User: This nanobody covers a mix of strand, helix and arginine-rich loop on its target, large ribosomal subunit protein bL21.

Target: MYAVVKVSGKQYRVEEGQSLLVDRIDAPEGERVQLEPLLWRPDDGEPVVAPEELAKVQVEAIVKAHERGPKLRILKFKPKKGYKRRTGFRAELTRLEVSKIGPRARRSSKTKKADTDGS

Starting nanobody: EVQLLESGGGLVQPGGSLRLSCAASGRMDNLRSMAWFRQAPGKERELVSEIFLGDDTEYADSVKGRFTISRDNSKNTLYLQMNSLKPEDTAVYYCNAEVLRDFKLEDYWGQGTLVTVSS

Predicted starting complex, target first:
């Protein structure tokens, strides 16, 4: 089972428990975040792609860390003296761990906090 | 931003009927669901009924068979038809919209409309 999610204009194929690295998002470490599903492929049945069906699909992740990407070397010639050295760019990134993919839980006043069987 | 305005509440006798309306406006991008919640005096707010983007519906056990949630997409309006009303249905009824925005499922609420069921 997997989903395709959109994060900051980019698409990622994800499975539960998978780590992914995305452009930095404004959320603290440990916070649960909701990712926009574009496709959900359950283990059995047909892929879900229609927006109205995807509205019932949840992709939840946990913010694990905010990281900086590898240092990019900006290739610059030194055509004359005084050239400014701006070679230390590193992307601001967030590491997410996907915690749930599938049908969203029913919102209800009659709540049990957890499934009796887990999974 | 989503704005919700409820109407249709009032005083009704047991066994009677009311129809609540909720006019929605603003940015409805990535709408997941709309719902009716209610809060009786001294009680916590509870889910009454939910309708998803694809028009699938869910109901609290206490209202099944008596209440019907529906949506008019052309008018951006949510309805709750309440039949066979009981004194236990007395509460402030709130319209809710759930939108996936900025990596969160955000809830938008109306001001509420009072329903009193009394002889």

How should I read the trials?

Advisor: Structures and outcomes alike come from prediction, and no binding was measured. Each trial mutates the nanobody and is compared with the baseline, the best design so far. Numbering is sequential along each chain, not an antibody scheme.

User: In CDR2, Gly54 only grazes target Glu52. What does G54A do?

Advisor: Predicted binding is essentially unchanged, so the baseline stays. Alanine brushes target Glu52 and Glu53, probably too lightly to matter.

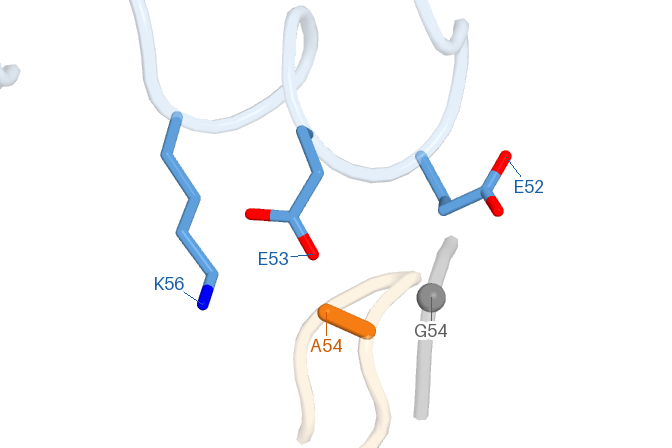
G54A beside target Glu52, Glu53 and Lys56, with old side chains gray, new ones orange and target residues blue. Here and below, any dashes link polar atoms that lie close in one sampled model; the description keeps to bonds found in a majority of the models.

User: And L31S/E58Y? CDR1's Leu31 skims target Ala55, while CDR2's Glu58 forms a salt bridge with target Arg106.

Advisor: The pair is predicted to weaken binding and is dropped. Ser31 makes no lasting contact, Tyr58 rests against target Arg106 without the bridge, and binder Arg32 loses a hydrogen bond. Either mutation could be responsible.

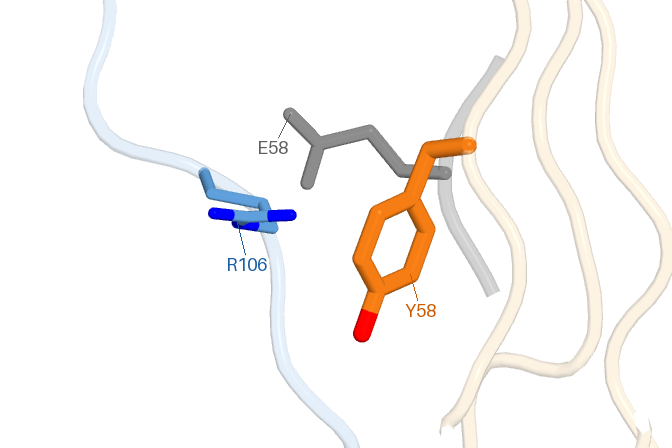
E58Y with target Arg106.

User: Phe52 in CDR2 lies against target Lys56 and Arg104, and Asn96 in CDR3 hydrogen-bonds to target Arg107. How does F52L/N96H fare?

Advisor: It is predicted to destabilize the complex and is set aside. Leu52 loses target Arg104, and His96 hardly reaches target Arg107, which also slips from framework Phe37 and Leu47. A disturbed arginine pocket may contribute.

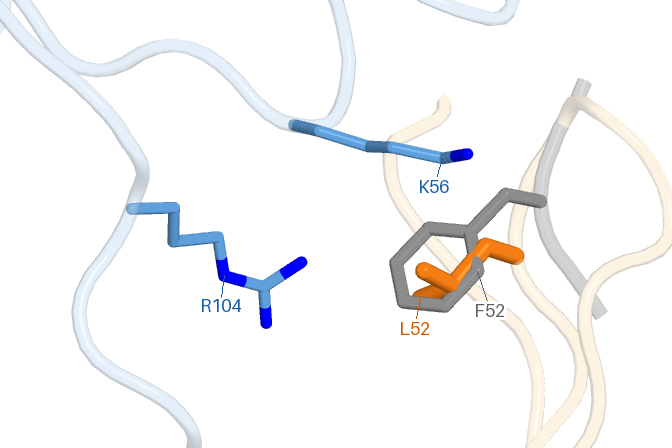
F52L with target Lys56 and Arg104.

User: What about S33P/L53F? CDR1's Ser33 hydrogen-bonds to target Arg107, and CDR2's Leu53 touches target Glu52 and Ala55.

Advisor: This is predicted to impair binding severely and is discarded. No reliable placement of the nanobody emerges. Proline lacks serine's hydroxyl and phenylalanine may crowd the helix, but neither effect is isolated.

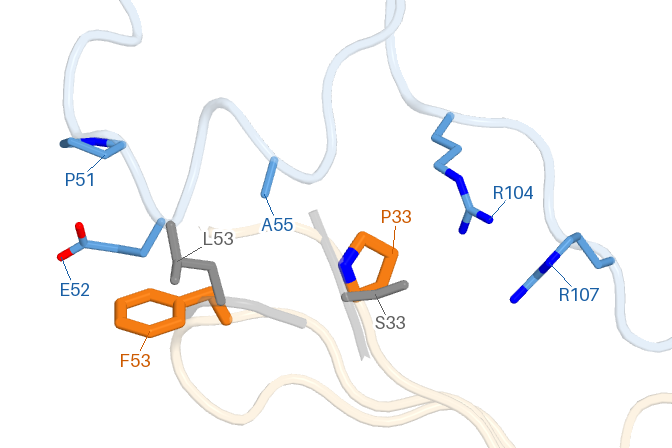
S33P/L53F with target Pro51, Glu52, Ala55, Arg104 and Arg107.

User: CDR1's Arg32 touches target Ala55 and hydrogen-bonds to the backbone of target Leu54 and Val57. What happens with R32E?

Advisor: Charge reversal is predicted to weaken binding greatly, so the baseline holds. The binding arrangement becomes too uncertain to read. A carboxylate would plausibly be unwelcome beside backbone carbonyls at the helix's end.

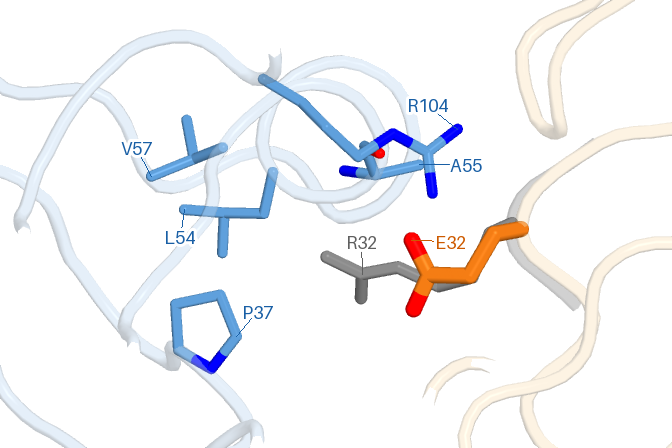
R32E with target Pro37, Leu54, Ala55, Val57 and Arg104.

User: Then R32L/F52Y, replacing that arginine and the phenylalanine against target Lys56 and Arg104?

Advisor: Together they are predicted to strengthen binding and become the baseline. Leu32 meets target Ala55 and Arg104, while Tyr52 lightly touches target Lys56 and Arg106. Arginine's hydrogen bonds are evidently dispensable here. Removing a positive charge near basic target residues may help, though the credit cannot be divided.

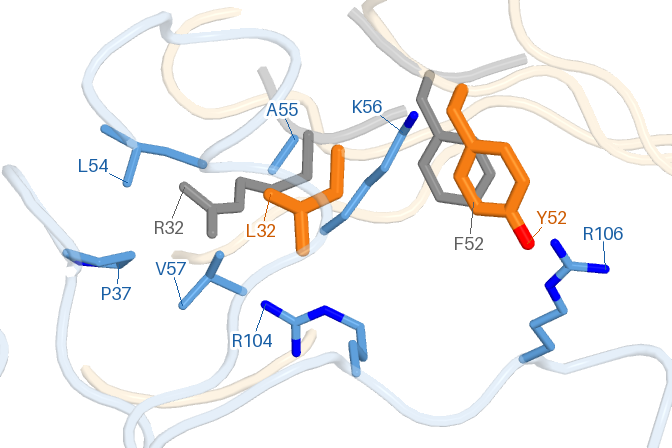
R32L/F52Y with target residues including Ala55, Lys56, Arg104 and Arg106.

User: In CDR3, Leu100 sits against target Gln34 and Glu36. Does L100N change things?

Advisor: Predicted binding stays about level, and leucine is retained. Asparagine hydrogen-bonds to the backbone of target Leu35, perhaps offsetting the lost packing.

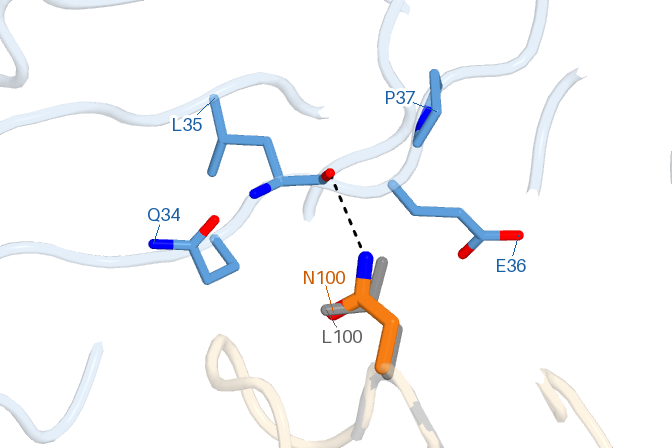
L100N with target Gln34, Leu35, Glu36 and Pro37.

User: What does G54N do at the glycine grazing target Glu52?

Advisor: Asparagine is predicted to stabilize the complex and joins the baseline. It nestles against target Glu52 and Glu53 and hydrogen-bonds to the latter. Its polar group probably finds a partner that alanine's methyl cannot use.

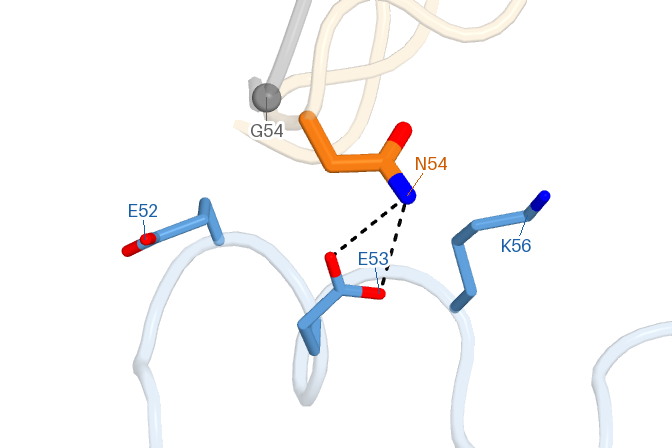
G54N with target Glu52, Glu53 and Lys56.

User: Consider E58L/F103W. Glu58 pairs with target Arg106. CDR3's Phe103 contacts target Val7, Ile25, Val33 and Leu35, and forms a backbone-to-backbone hydrogen bond with target Gln34.

Advisor: The combination is predicted to impair binding and is not kept. The nanobody shifts, Leu58 offers no salt bridge, and Trp103 loses target Val7 and Leu35. Tryptophan may be too bulky, but it is not tested alone.

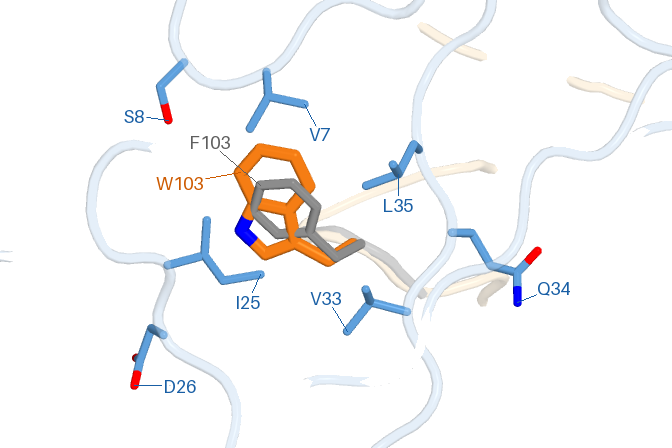
F103W with target residues including Val7, Ile25, Val33 and Leu35.

User: And F103Y, at the same hydrophobic patch?

Advisor: No appreciable change in binding is predicted, so phenylalanine remains. Tyrosine preserves the contacts and adds hydrogen bonds to target Ser8, which may merely repay the cost of stripping water from its hydroxyl.

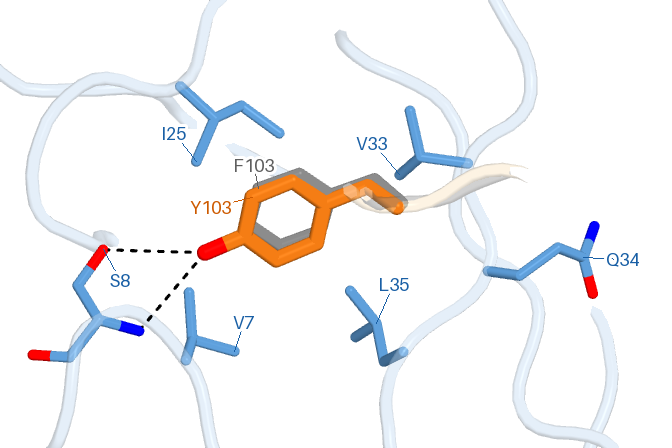
F103Y with target Val7, Ser8, Ile25, Val33, Gln34 and Leu35.

User: Tyr52 now leans on target Lys56, and Leu53 on target Glu52 and Ala55. What comes of Y52V/L53F?

Advisor: They are predicted to destabilize the complex sharply and are left behind. Val52 still meets target Lys56 and Phe53 additionally reaches target Pro51, but binder Asn54 loses its hold on the helix. Phe53 features in two large setbacks, which is suggestive without being conclusive.

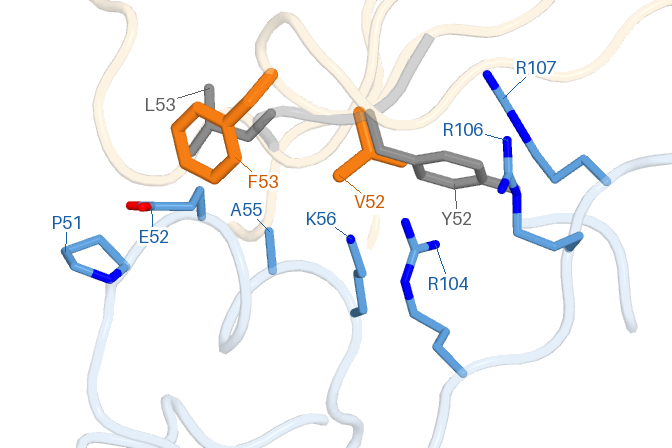
Y52V/L53F with target residues including Pro51, Glu52, Ala55 and Lys56.

User: How about N54D/L105F? Asn54 contacts target Glu52 and Glu53, and CDR3's Leu105 touches target Gln34.

Advisor: This pair is predicted to improve binding and is carried forward. Asp54 gives up target Glu53 for a salt bridge with target Lys56, while Phe105 spreads across target Gln34, Gln58 and Arg104. Charge pairing, broader packing or both could explain the gain.

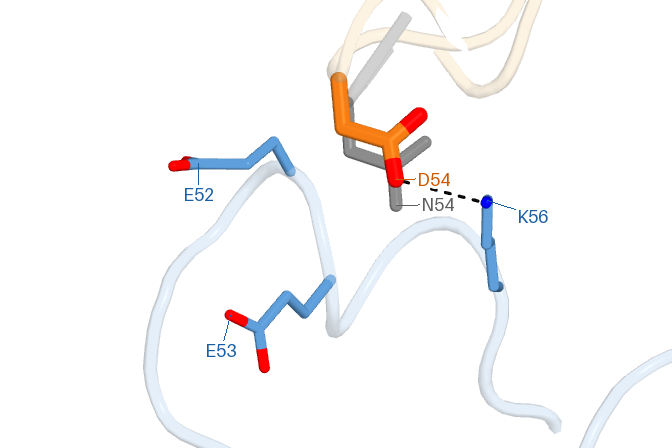
N54D with target Glu52, Glu53 and Lys56.

User: In this baseline, Tyr52 rests on target Lys56 and Arg106. What does Y52I do?

Advisor: Isoleucine is predicted to weaken binding, so tyrosine stays. Ile52 touches the same residues, but binder Asp54 loses its salt bridge and its contact with target Glu52. The flat ring may help position the neighboring loop.

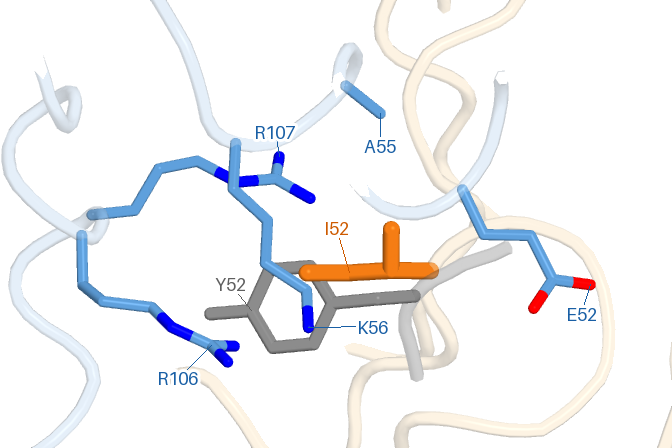
Y52I with target Glu52, Ala55, Lys56, Arg106 and Arg107.

User: What of D56E/F103T? CDR2's Asp56 bridges target Lys56 and Arg106, and Phe103 covers the hydrophobic patch.

Advisor: The predicted stability is much the same, and the baseline stands. Glu56 keeps both bridges. Thr103 loses target Val7 and Leu35 but retains target Ile25, Val33 and the backbone bond. Trp103 lost the same contacts, so that loss alone probably does not explain the earlier setback.

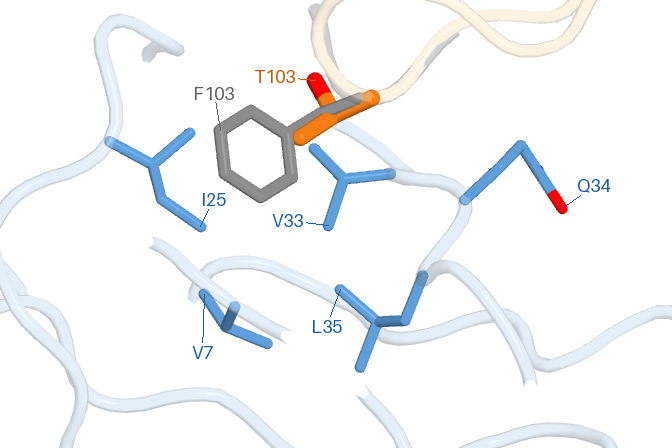
F103T with target Val7, Ile25, Val33, Gln34 and Leu35.

User: Leu32 touches target Ala55, and Tyr52 touches target Lys56 and Arg106. What happens with L32F/Y52W?

Advisor: The larger side chains are predicted to impair binding heavily and are rejected. Phe32 keeps its contact, but Trp52 loses target Arg106, and framework Leu47 parts from target Arg107 and Ser108. Extra bulk at either position may displace the target's loop.

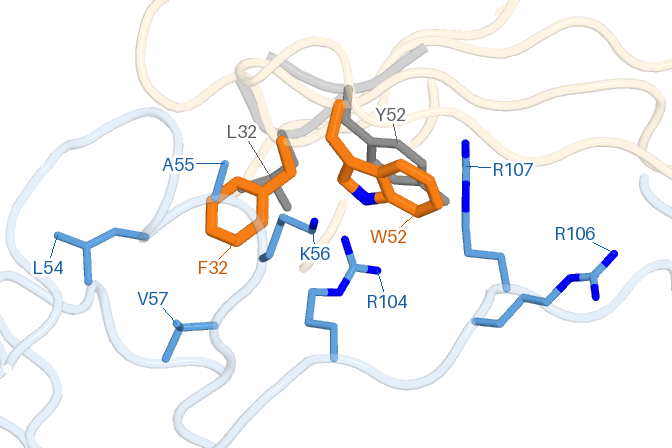
L32F/Y52W with target residues including Ala55, Lys56, Arg106 and Arg107.

User: And E58Y alone, replacing the glutamate paired with target Arg106?

Advisor: It leaves predicted binding roughly unchanged and is not adopted. Tyr58 contacts target Ser108 instead, so this bridge appears dispensable. That casts suspicion on L31S in the earlier pairing, although the baseline has since changed.

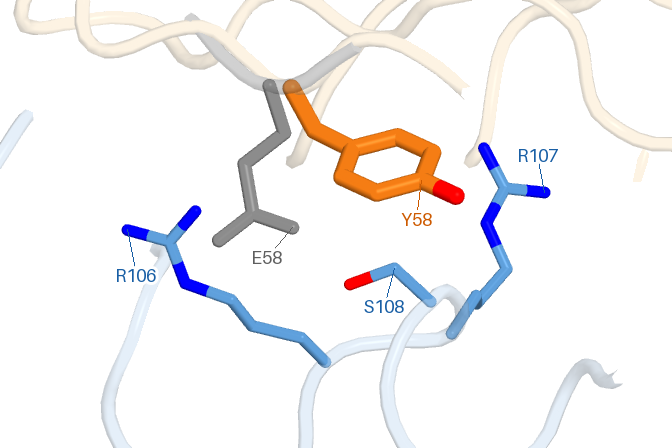
E58Y with target Arg106, Arg107 and Ser108.

User: Which design is best overall?

Advisor: The one carrying R32L/F52Y/G54D/L105F. It is predicted to bind far more strongly than the start, with a confidently modelled interface.

Final nanobody: EVQLLESGGGLVQPGGSLRLSCAASGRMDNLLSMAWFRQAPGKERELVSEIYLDDDTEYADSVKGRFTISRDNSKNTLYLQMNSLKPEDTAVYYCNAEVLRDFKFEDYWGQGTLVTVSS

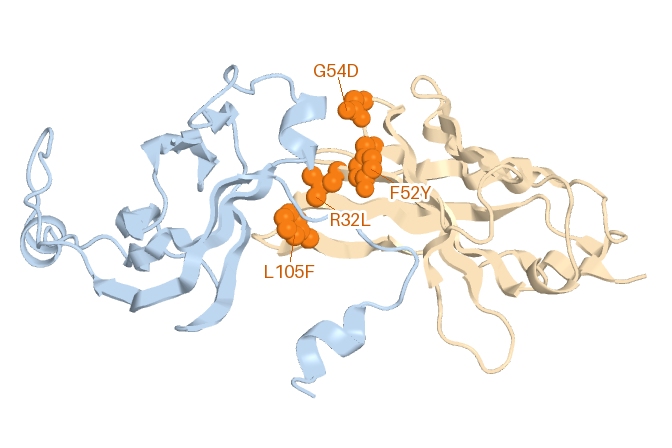
The final complex, with the target pale blue, the nanobody pale orange and side chains differing from the start as orange spheres.

User: What does this target want from a binder?

Advisor: The predictions favor acidic and polar groups around its basic loop. Binder Glu50, Glu98 and Asp107 pair with target Arg107, supported by Ser33, Asn96, Phe37 and Leu47, though none is varied alone. Binder Asp54 and an acid at 56 engage target Lys56, with the latter also reaching target Arg106.

Against the helix, they favor binder leucines at 32 and 53 and tyrosine at 52. Along the strands, binder Phe105 provides broad packing, while position 103 makes a backbone bond and accepts phenylalanine, tyrosine or, alongside D56E, threonine. Binder positions 58 and 100 also allow some variety.

Avoid glutamate at binder position 32 and isoleucine at 52. Be wary of Pro33, Phe32, Trp52, Phe53, His96 and Trp103 in the binder, although these are predicted to impair binding only as members of pairs.